# Mutating a nanobody against a Flavobacteriales thymidine kinase

Target, a thymidine kinase from unclassified Flavobacteriales (possibly one domain of it): MLGRIEVITGCMFSGKSTELLRRLHDVDNKFILLKPMLDIRYSLDEVITHSGEKKSAFVVNNVSEIFNKVNNIKIIGIDEAQFFSHSIIEDCLKLKKLGCTVIIAGLNKDYLNEEFKSVYGLIDIADSTTKLYAICNRCKKPASRSHRLSNETSKIFLGHKDSYEPLCKKCYENVK

Starting nanobody: EVQLVESGGGLVQAGGSLRLSCVASGITFRHRMLAWYRQPPGNERDWVATIKDGEKAYADSVKGRFTVSRDNAKNTLYLQMNSLEPEDTATYYCWDSYDDIWGQGTLVTVSS

Here is the predicted structure of the unmutated complex.
């Protein structure tokens, strides 16, 4: 029987990791939670929400590293999917074919509002996609943009929460 | 099937009050960003108020007059509207950000 793929996306501070953890616990008390090696901002072995919640996670370079673990555990969580290579798309399809429920949290766009292609590829194959919103830091409307407060220009900048703020479309356009 | 149903609209005199309700079926409101929007006749849908967890925010035009709240046990979002003005005339919609779902709307008409 085929599994399913669920994607949770949205800007920074929208609550993606919190929703991921909520869904994992709602489905089963046995799950595999993955975190990319690149995402070491808070802890090597925990998923930490922006509210400070912590859960244990496997730190991997590729999702394929857990393929030998899915005989007994069919619920897979993936946090920070934007930091995985494009191979995550094929890996998640294989997990679905093996009967796994795969719940994925990932940032869809960078601070310039440009796509993270791995996350968009996951959205294309997902059985469901949920877009979360933050509260605009300046006007309090629903926010869908990640505004970088530093002048660092790389696409990936692993900064503290003080390096970013969530903005609605209007406020984002006013500061860019 | 996920549905949002607004109610409580109607005709009211300026200075009056109304309480709108939005009842959800097929979903649970817990931990979701919920919002009220309104569409004045012949205009675009405008943001009115947001509630996310315990945090509430309001458009400047309604601040101090409108209060958003929710009852998670009843799966219901509320908008208490006080000191209504003719410019508050609109169809009011609730919005669930999680599933990107809108209700069908409830009409509020404020007469002078």
């Amino acid at each position: 029987m085929l599994g399913r793929i669920e994607v949770i996306t949205g800007c920074m501070f929208s609550g993606k990791s919190t929703e991921l953890l909520r869904r994992l616990h709602d489905v089963d008390n046995k799950f595999i939670l993955l975190k990319p090696m690149l995402d070491i901002r808070y802890s090597l072995d925990e998923v930490i929400t922006h509210s400070g919640e912590k859960k244990s996670a496997f730190v991997v370079n590729n999702v394929s590293e857990i393929f030998n673990k899915v005989n007994n555990i069919k619920i897979i969580g993936i946090d920070e999917a934007q930091f995985f290579s494009h191979s995550i798309i094929e890996d998640c399809l294989k997990l679905k074919k093996l009967g796994c429920t795969v719940i994925i949290a990932g940032l869809n766009k960078d601070y310039l509002n440009e796509e993270f292609k791995s996350v968009y590829g996951l959205i294309d194959i997902a059985d469901s996609t949920t877009k979360l919103y933050a509260i605009c830091n300046r006007c309090k409307k629903p926010a869908s943009r990640s505004h970088r407060l530093s002048n660092e220009t790389s696409k990936i900048f692993l900064g503290h929460k003080d390096s970013y703020e969530p903005l609605c479309k209007k406020c984002y356009e006013n500061v860019k | 099937e996920v549905q949002l149903v607004e109610s409580g609209g109607g005709l009211v005199q300026a200075g009056g009050s109304l309480r709108l309700s939005c009842v959800a079926s097929g979903i649970t409101f817990r931990h979701r960003m919920l919002a009220w929007y309104r569409q004045p006749p012949g205009n675009e849908r405008d943001w009115v108020a947001t509630i996310k967890d315990g945090e509430k925010a309001y458009a400047d035009s309604v601040k101090g007059r409108f209060t958003v709240s929710r009852d998670n046990a009843k799966n219901t979002l509320y908008l208490q509207m006080n000191s209504l003005e003719p410019e508050d005339t609109a169809t009011y919609y609730c919005w669930d950000s999680y599933d990107d779902i809108w209700g069908q709307g409830t009409l509020v008409t404020v007469s002078s």

Residues are numbered sequentially along each chain, not by an antibody scheme. The site combined the target's helical E19, R22 and R23 with strand and loop residues at 130–135 and 139–142, plus loop residue S14. The nanobody met it with all three CDRs and framework W47.

All structures and effects came from computation, and none was measured experimentally. Each mutant was compared with the incumbent, the best design up to that point, and mutated positions are always the nanobody's.

## S to W at position 97

S97, in CDR3, lay against the target's Y133. With tryptophan there, the mutant ranked far worse and could not be placed reliably on the target. The indole was probably too large for the space.

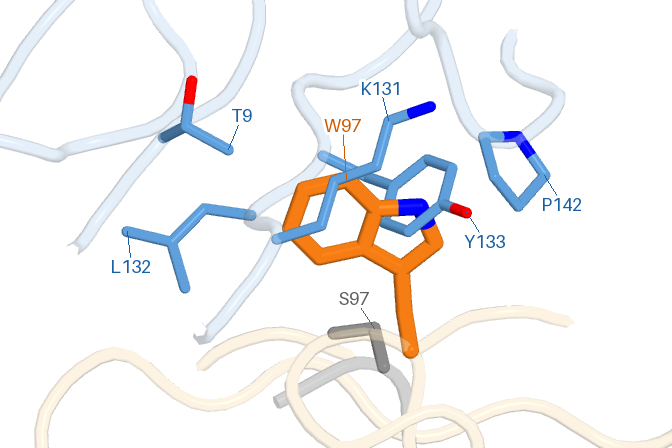
S to W at 97, overlaid on the earlier pose near target Y133 and P142, with the old side chain gray, the new one orange and target residues blue. Each close-up shows one of several predicted models, with close polar atoms joined by dashes; the discussion ignores those that don't recur across predictions.

## Y to F at position 98

Y98, also in CDR3, hydrogen-bonded to the target's E19 and R23 and rested on E19, T130 and L132. Phenylalanine left the ranking about the same. It lost both hydrogen bonds but kept the packing, suggesting that the ring mattered more than the hydroxyl.

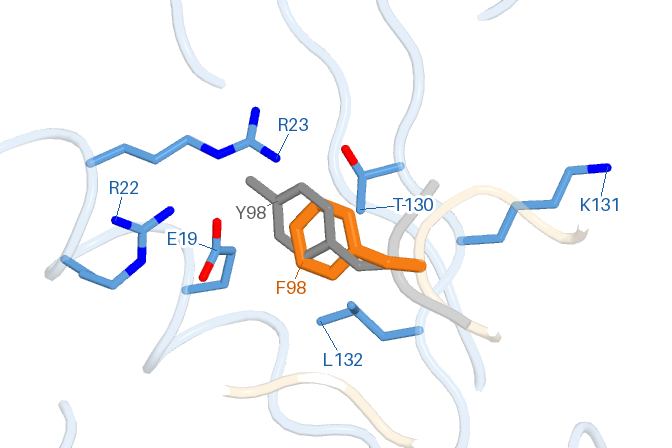
Y to F at 98, with target E19, R23, T130 and L132.

## A to V at position 57

In CDR2, A57 touched the target's K140. The valine mutant was expected to be a stronger binder and became the incumbent. Valine met the same lysine, perhaps covering more of its aliphatic stem, although nanobody M33 lost contact with target A134 and I135.

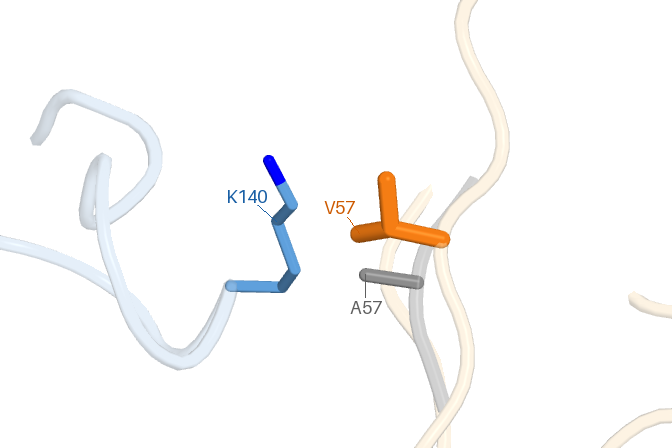
A to V at 57, beside target K140.

## S to Y at position 97

Tyrosine replaced the serine facing the target's Y133. This was expected to hurt badly. As with tryptophan, no dependable pose emerged, again suggesting too little room for a ring.

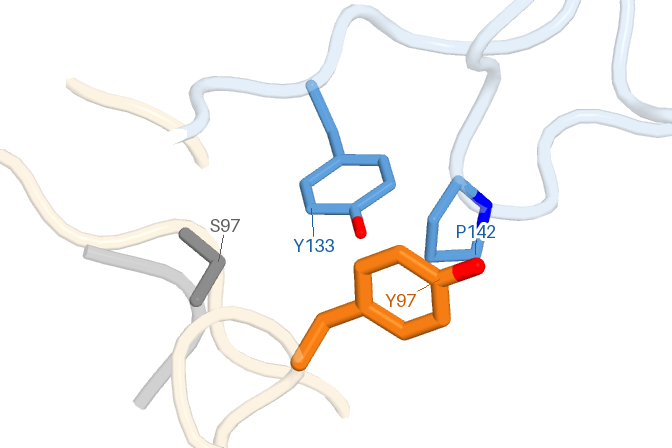
S to Y at 97, near target Y133 and P142.

## S to T at position 97

Threonine added a methyl group to the same serine, still against the target's Y133. The mutant ranked better, and T97 was carried forward. Its partner remained Y133, and the methyl plausibly filled a small gap without crowding.

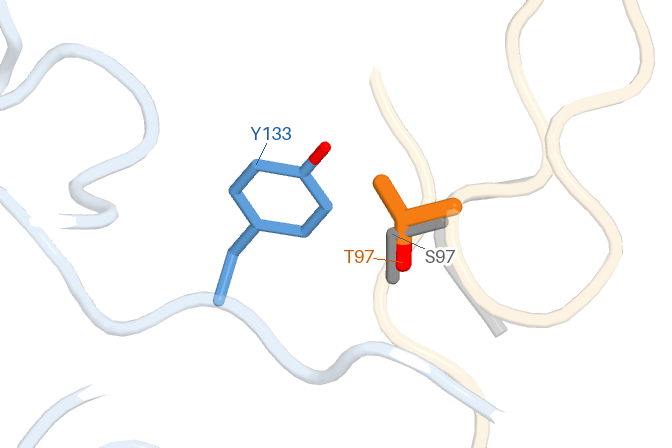
S to T at 97, beside target Y133.

## D to K at position 99

D99 in CDR3 had no persistent contact with the target. Reversing its charge gave what was expected to be a weaker binder. Lysine found no partner either, so contacts did not explain the loss, though extra positive charge may be unwelcome near this fairly basic site.

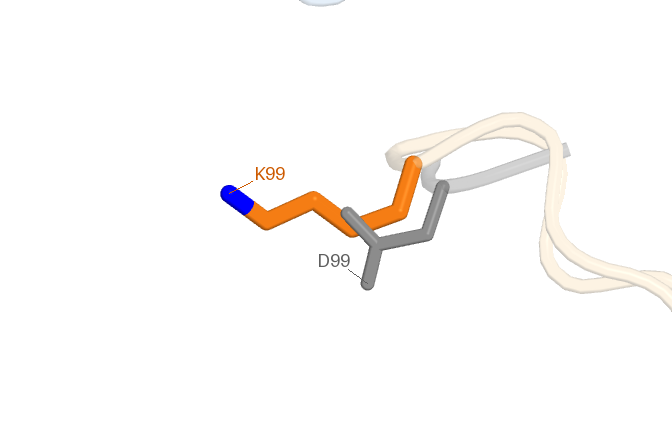
D to K at 99, with no target residue near enough to draw.

## Y to K at position 98

In this incumbent, Y98 hydrogen-bonded to the target's E19 and lay across E19, T130 and L132. Lysine ranked far worse, and the complex had no convincing pose. A flexible, charged chain was probably a poor substitute for the flat ring.

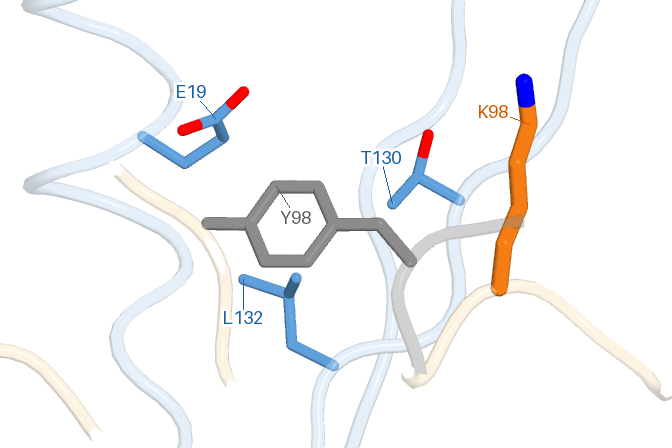
Y to K at 98, overlaid on the earlier pose near target E19, T130 and L132.

## E to T at position 55

E55 in CDR2 leaned on the target's I135. Threonine was expected neither to help nor to hurt, and was not kept. It also touched I135, so the contact apparently did not need glutamate's length or charge.

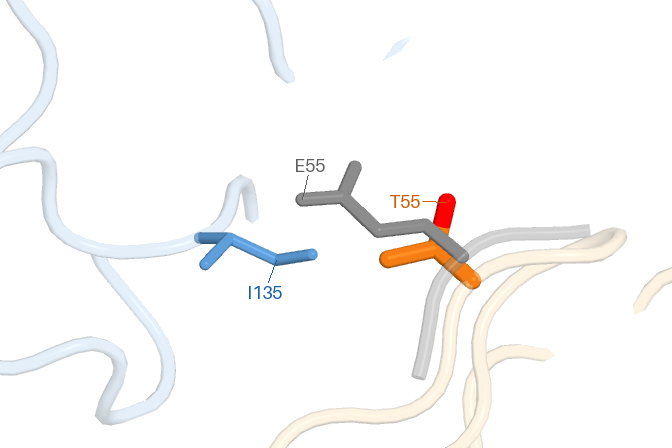
E to T at 55, beside target I135.

## V to W at position 57 and W to F at position 95

V57 now touched the target's I135 and K140, while W95 in CDR3 covered Y133 and P142. The double mutant was expected to be a much weaker binder.

W57 kept both partners, but F95 no longer reached P142. Nanobody K52 lost its hydrogen bonds to the backbone of target S14 and Y133, and E55 left I135, while M33 regained A134 and I135. Either the added bulk or the smaller ring could have shifted the interface.

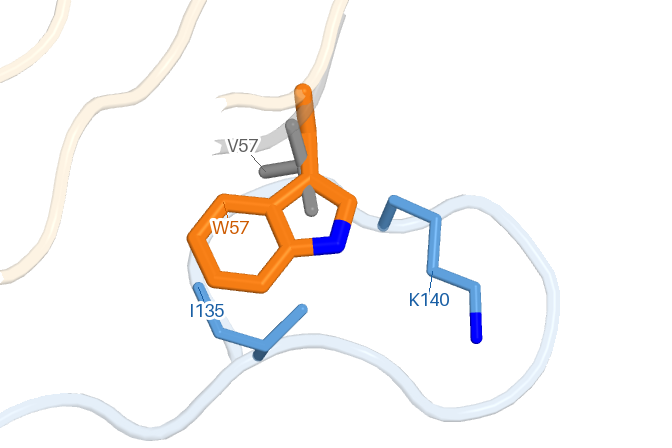
V to W at 57, with target I135 and K140.

## F to L at position 29 and V to Y at position 57

F29 in CDR1 made no lasting target contact, and V57 sat against the target's I135 and K140. Together the mutations were expected to help, and both entered the incumbent.

L29 stayed off the target, Y57 kept valine's partners, and nanobody E55 lost touch with I135. The ring may have covered those partners more fully, but an indirect effect of L29 was also possible.

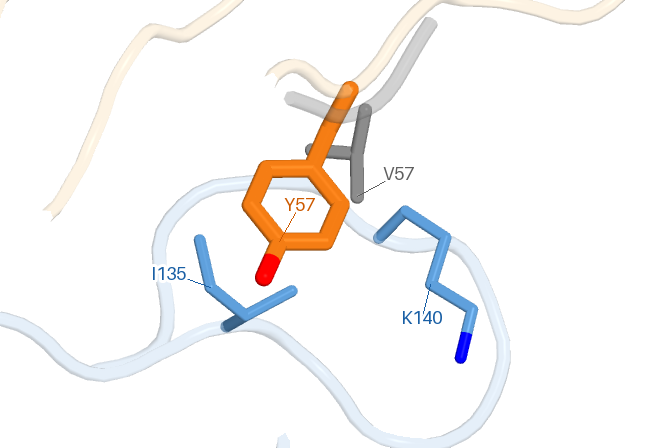
V to Y at 57, with target I135 and K140.

## R to K at position 30 and Y to H at position 98

R30 in CDR1 had no regular partner, and Y98 now lay on the target's E19, T130 and L132 without hydrogen bonds. This mutant ranked about level with the incumbent and was set aside. K30 remained free, and H98 retained T130 and L132 but not E19. A smaller ring seemed adequate, at least in this pairing.

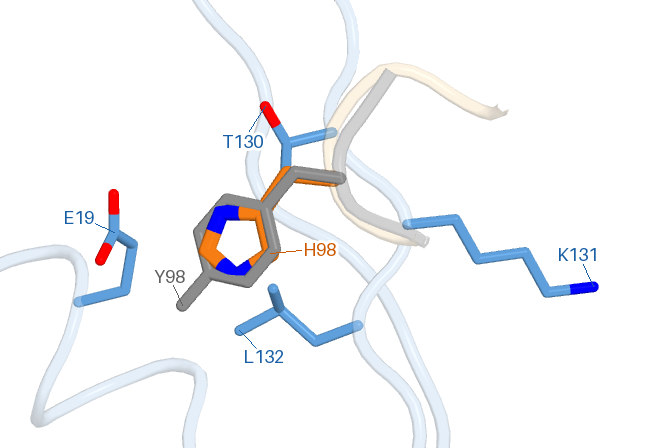
Y to H at 98, with target E19, T130 and L132.

## E to T at position 55, alongside L29 and Y57

E55 by now had no consistent contact with the target. Threonine made no appreciable difference to the ranking, so glutamate stayed. T55 made no contact either, as would suit a position on the edge of the interface.

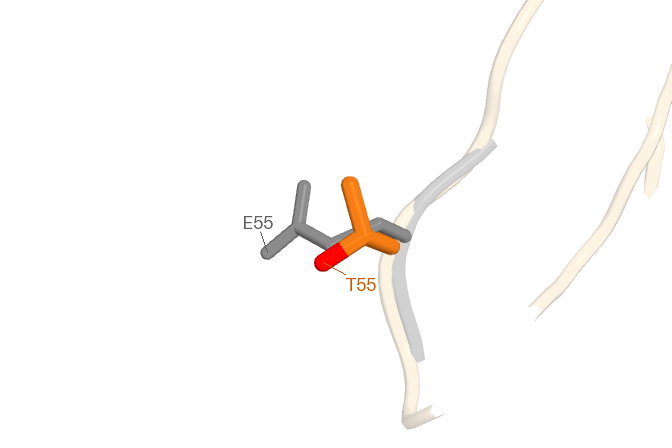
E to T at 55, with no target residue within drawing range.

## Y to K at position 98, alongside L29 and Y57

Lysine again replaced the tyrosine lying on the target's E19, T130 and L132. The result was expected to be a weaker binder. This time there was a pose: K98 formed a salt bridge with E19 and touched T130, but lost L132 and approached R22 and R23. Lost packing and repulsion from the arginines probably outweighed the ion pair.

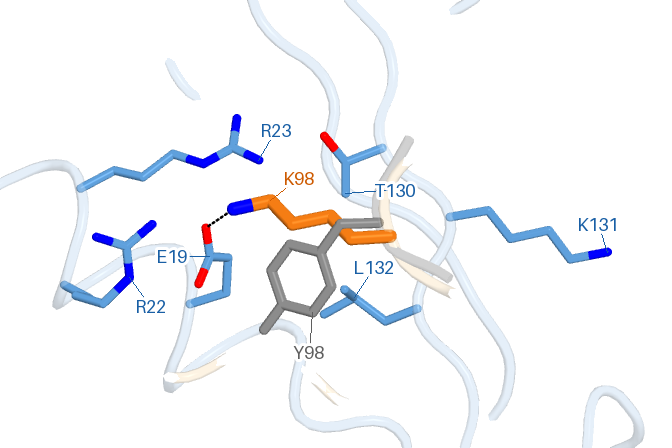
Y to K at 98, among target E19, R22, R23, T130 and L132.

## M to L at position 33

M33 in CDR1 nestled against the target's Y133 and P142. Conservative as it looked, leucine ranked far worse. It touched the same residues, but nanobody W47 lost P142 and K52 lost its hydrogen bond to the S14 backbone. The branched side chain may have displaced neighbours that flexible methionine accommodated.

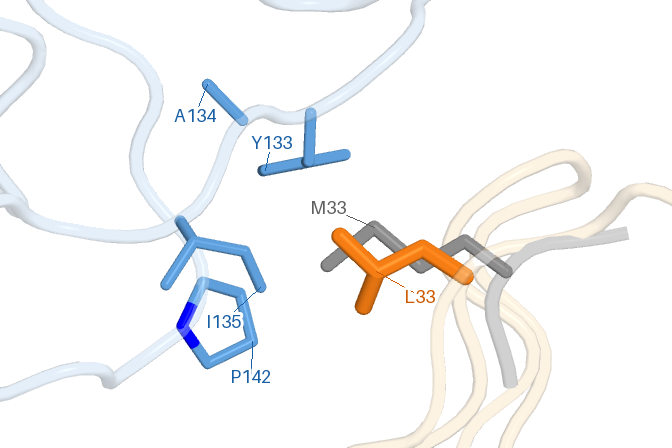
M to L at 33, with target Y133, A134, I135 and P142.

## R to H at position 32 and E to T at position 55

Neither R32 in CDR1 nor E55 engaged the target steadily. The pair was expected to give a stronger binder, and this mutant became the incumbent.

Neither new residue made a steady contact, but nanobody Y98 regained its hydrogen bond to target R23. Since T55 alone had been neutral on the same background, the gain pointed to H32 or to the combination, perhaps through a subtle change in loop shape.

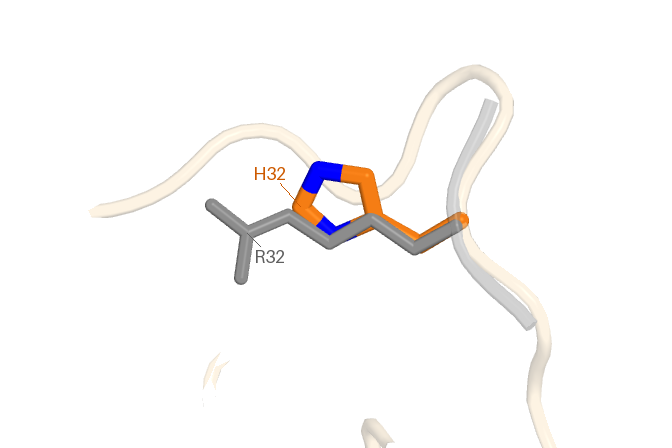
R to H at 32, with no target residue close enough to show.

## Y to V at position 57 and Y to F at position 98

Y57 rested on the target's I135 and K140, while Y98 hydrogen-bonded to E19 and R23 and covered E19, T130 and L132. The ranking was essentially unchanged, and both tyrosines stayed. V57 and F98 preserved the packing, without the hydrogen bonds. The hydroxyl at 98 again looked dispensable, and the result cautioned against crediting Y57 alone for the earlier gain.

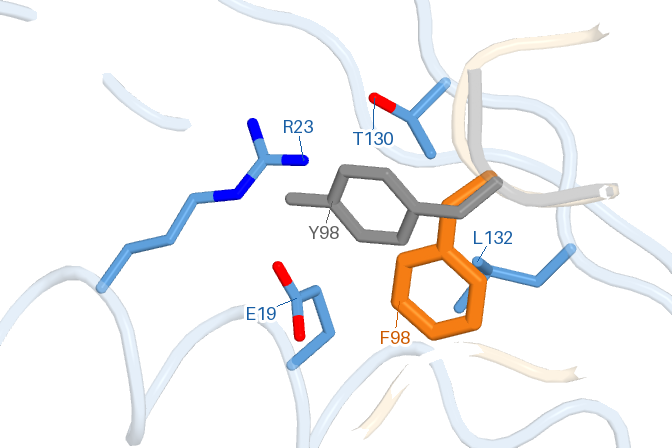
Y to F at 98, with target E19, R23, T130 and L132.

## T to I at position 50 and Y to H at position 57

T50 in CDR2 only grazed the target's I135 and P142, and Y57 lay on I135 and K140. These mutations were expected to hurt. I50 settled on P142 while nanobody W47 lost it, and H57 kept tyrosine's partners. Isoleucine may have crowded W47, or polar histidine may have suited its patch less well; the two effects were not separated.

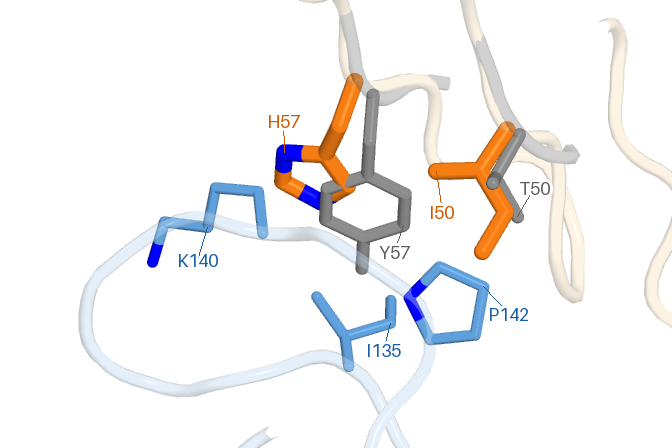
Y to H at 57 and T to I at 50, with target I135, K140 and P142.

## W to L at position 95 and T to Y at position 97

W95 spanned the target's Y133 and P142, with T97 beside it on Y133. The mutant ranked far worse. L95 lost steady contact with the target, while Y97 reached both residues. Shrinking 95 may have made room for a ring at 97, but that ring apparently could not stand in for tryptophan.

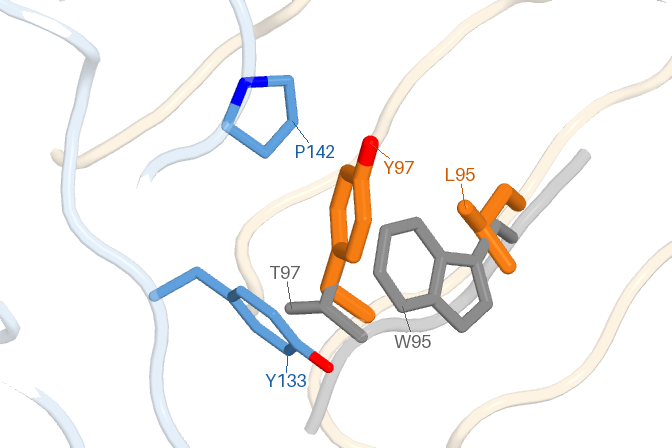
T to Y at 97 and W to L at 95, with target Y133 and P142.

## The resulting design

The best design overall carried F to L at 29, R to H at 32, E to T at 55, A to Y at 57 and S to T at 97. It ranked far better than the start, and its interface, which included nanobody H31 against target R22, was predicted with confidence.

Its sequence: EVQLVESGGGLVQAGGSLRLSCVASGITLRHHMLAWYRQPPGNERDWVATIKDGTKYYADSVKGRFTVSRDNAKNTLYLQMNSLEPEDTATYYCWDTYDDIWGQGTLVTVSS

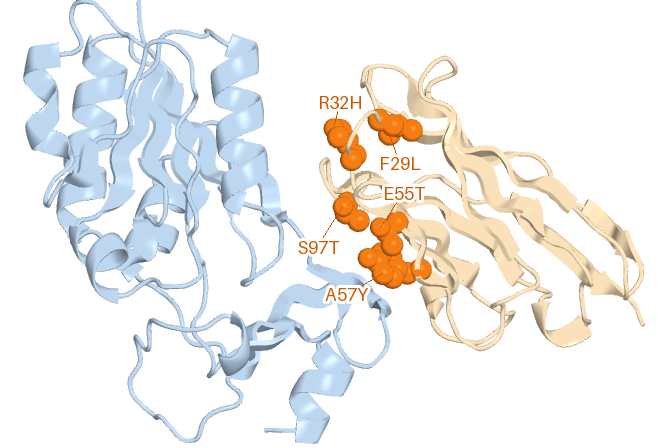
The final complex, with the target pale blue, the nanobody pale orange and side chains that differ from the start as orange spheres.

## What this target wants

The predictions favored close packing around the target's Y133 and P142, supplied by nanobody M33, W95 and a small residue at 97, with threonine preferred to serine. Framework W47 covered target K140, K141 and P142, while nanobody K52 touched I135 and hydrogen-bonded to the S14 and Y133 backbone. Neither W47 nor K52 was mutated, but several poorer mutants disturbed their contacts.

At the binder's edges, position 57 suited valine or tyrosine against target I135 and K140. Position 98 suited an aromatic ring over target T130 and L132, with hydrogen bonds optional. Position 55 accepted glutamate or threonine.

The predictions disfavored large rings at 97, leucine at 33 and lysine at 98 or 99. Replacing W95 also looked risky, although it was only tried together with other mutations.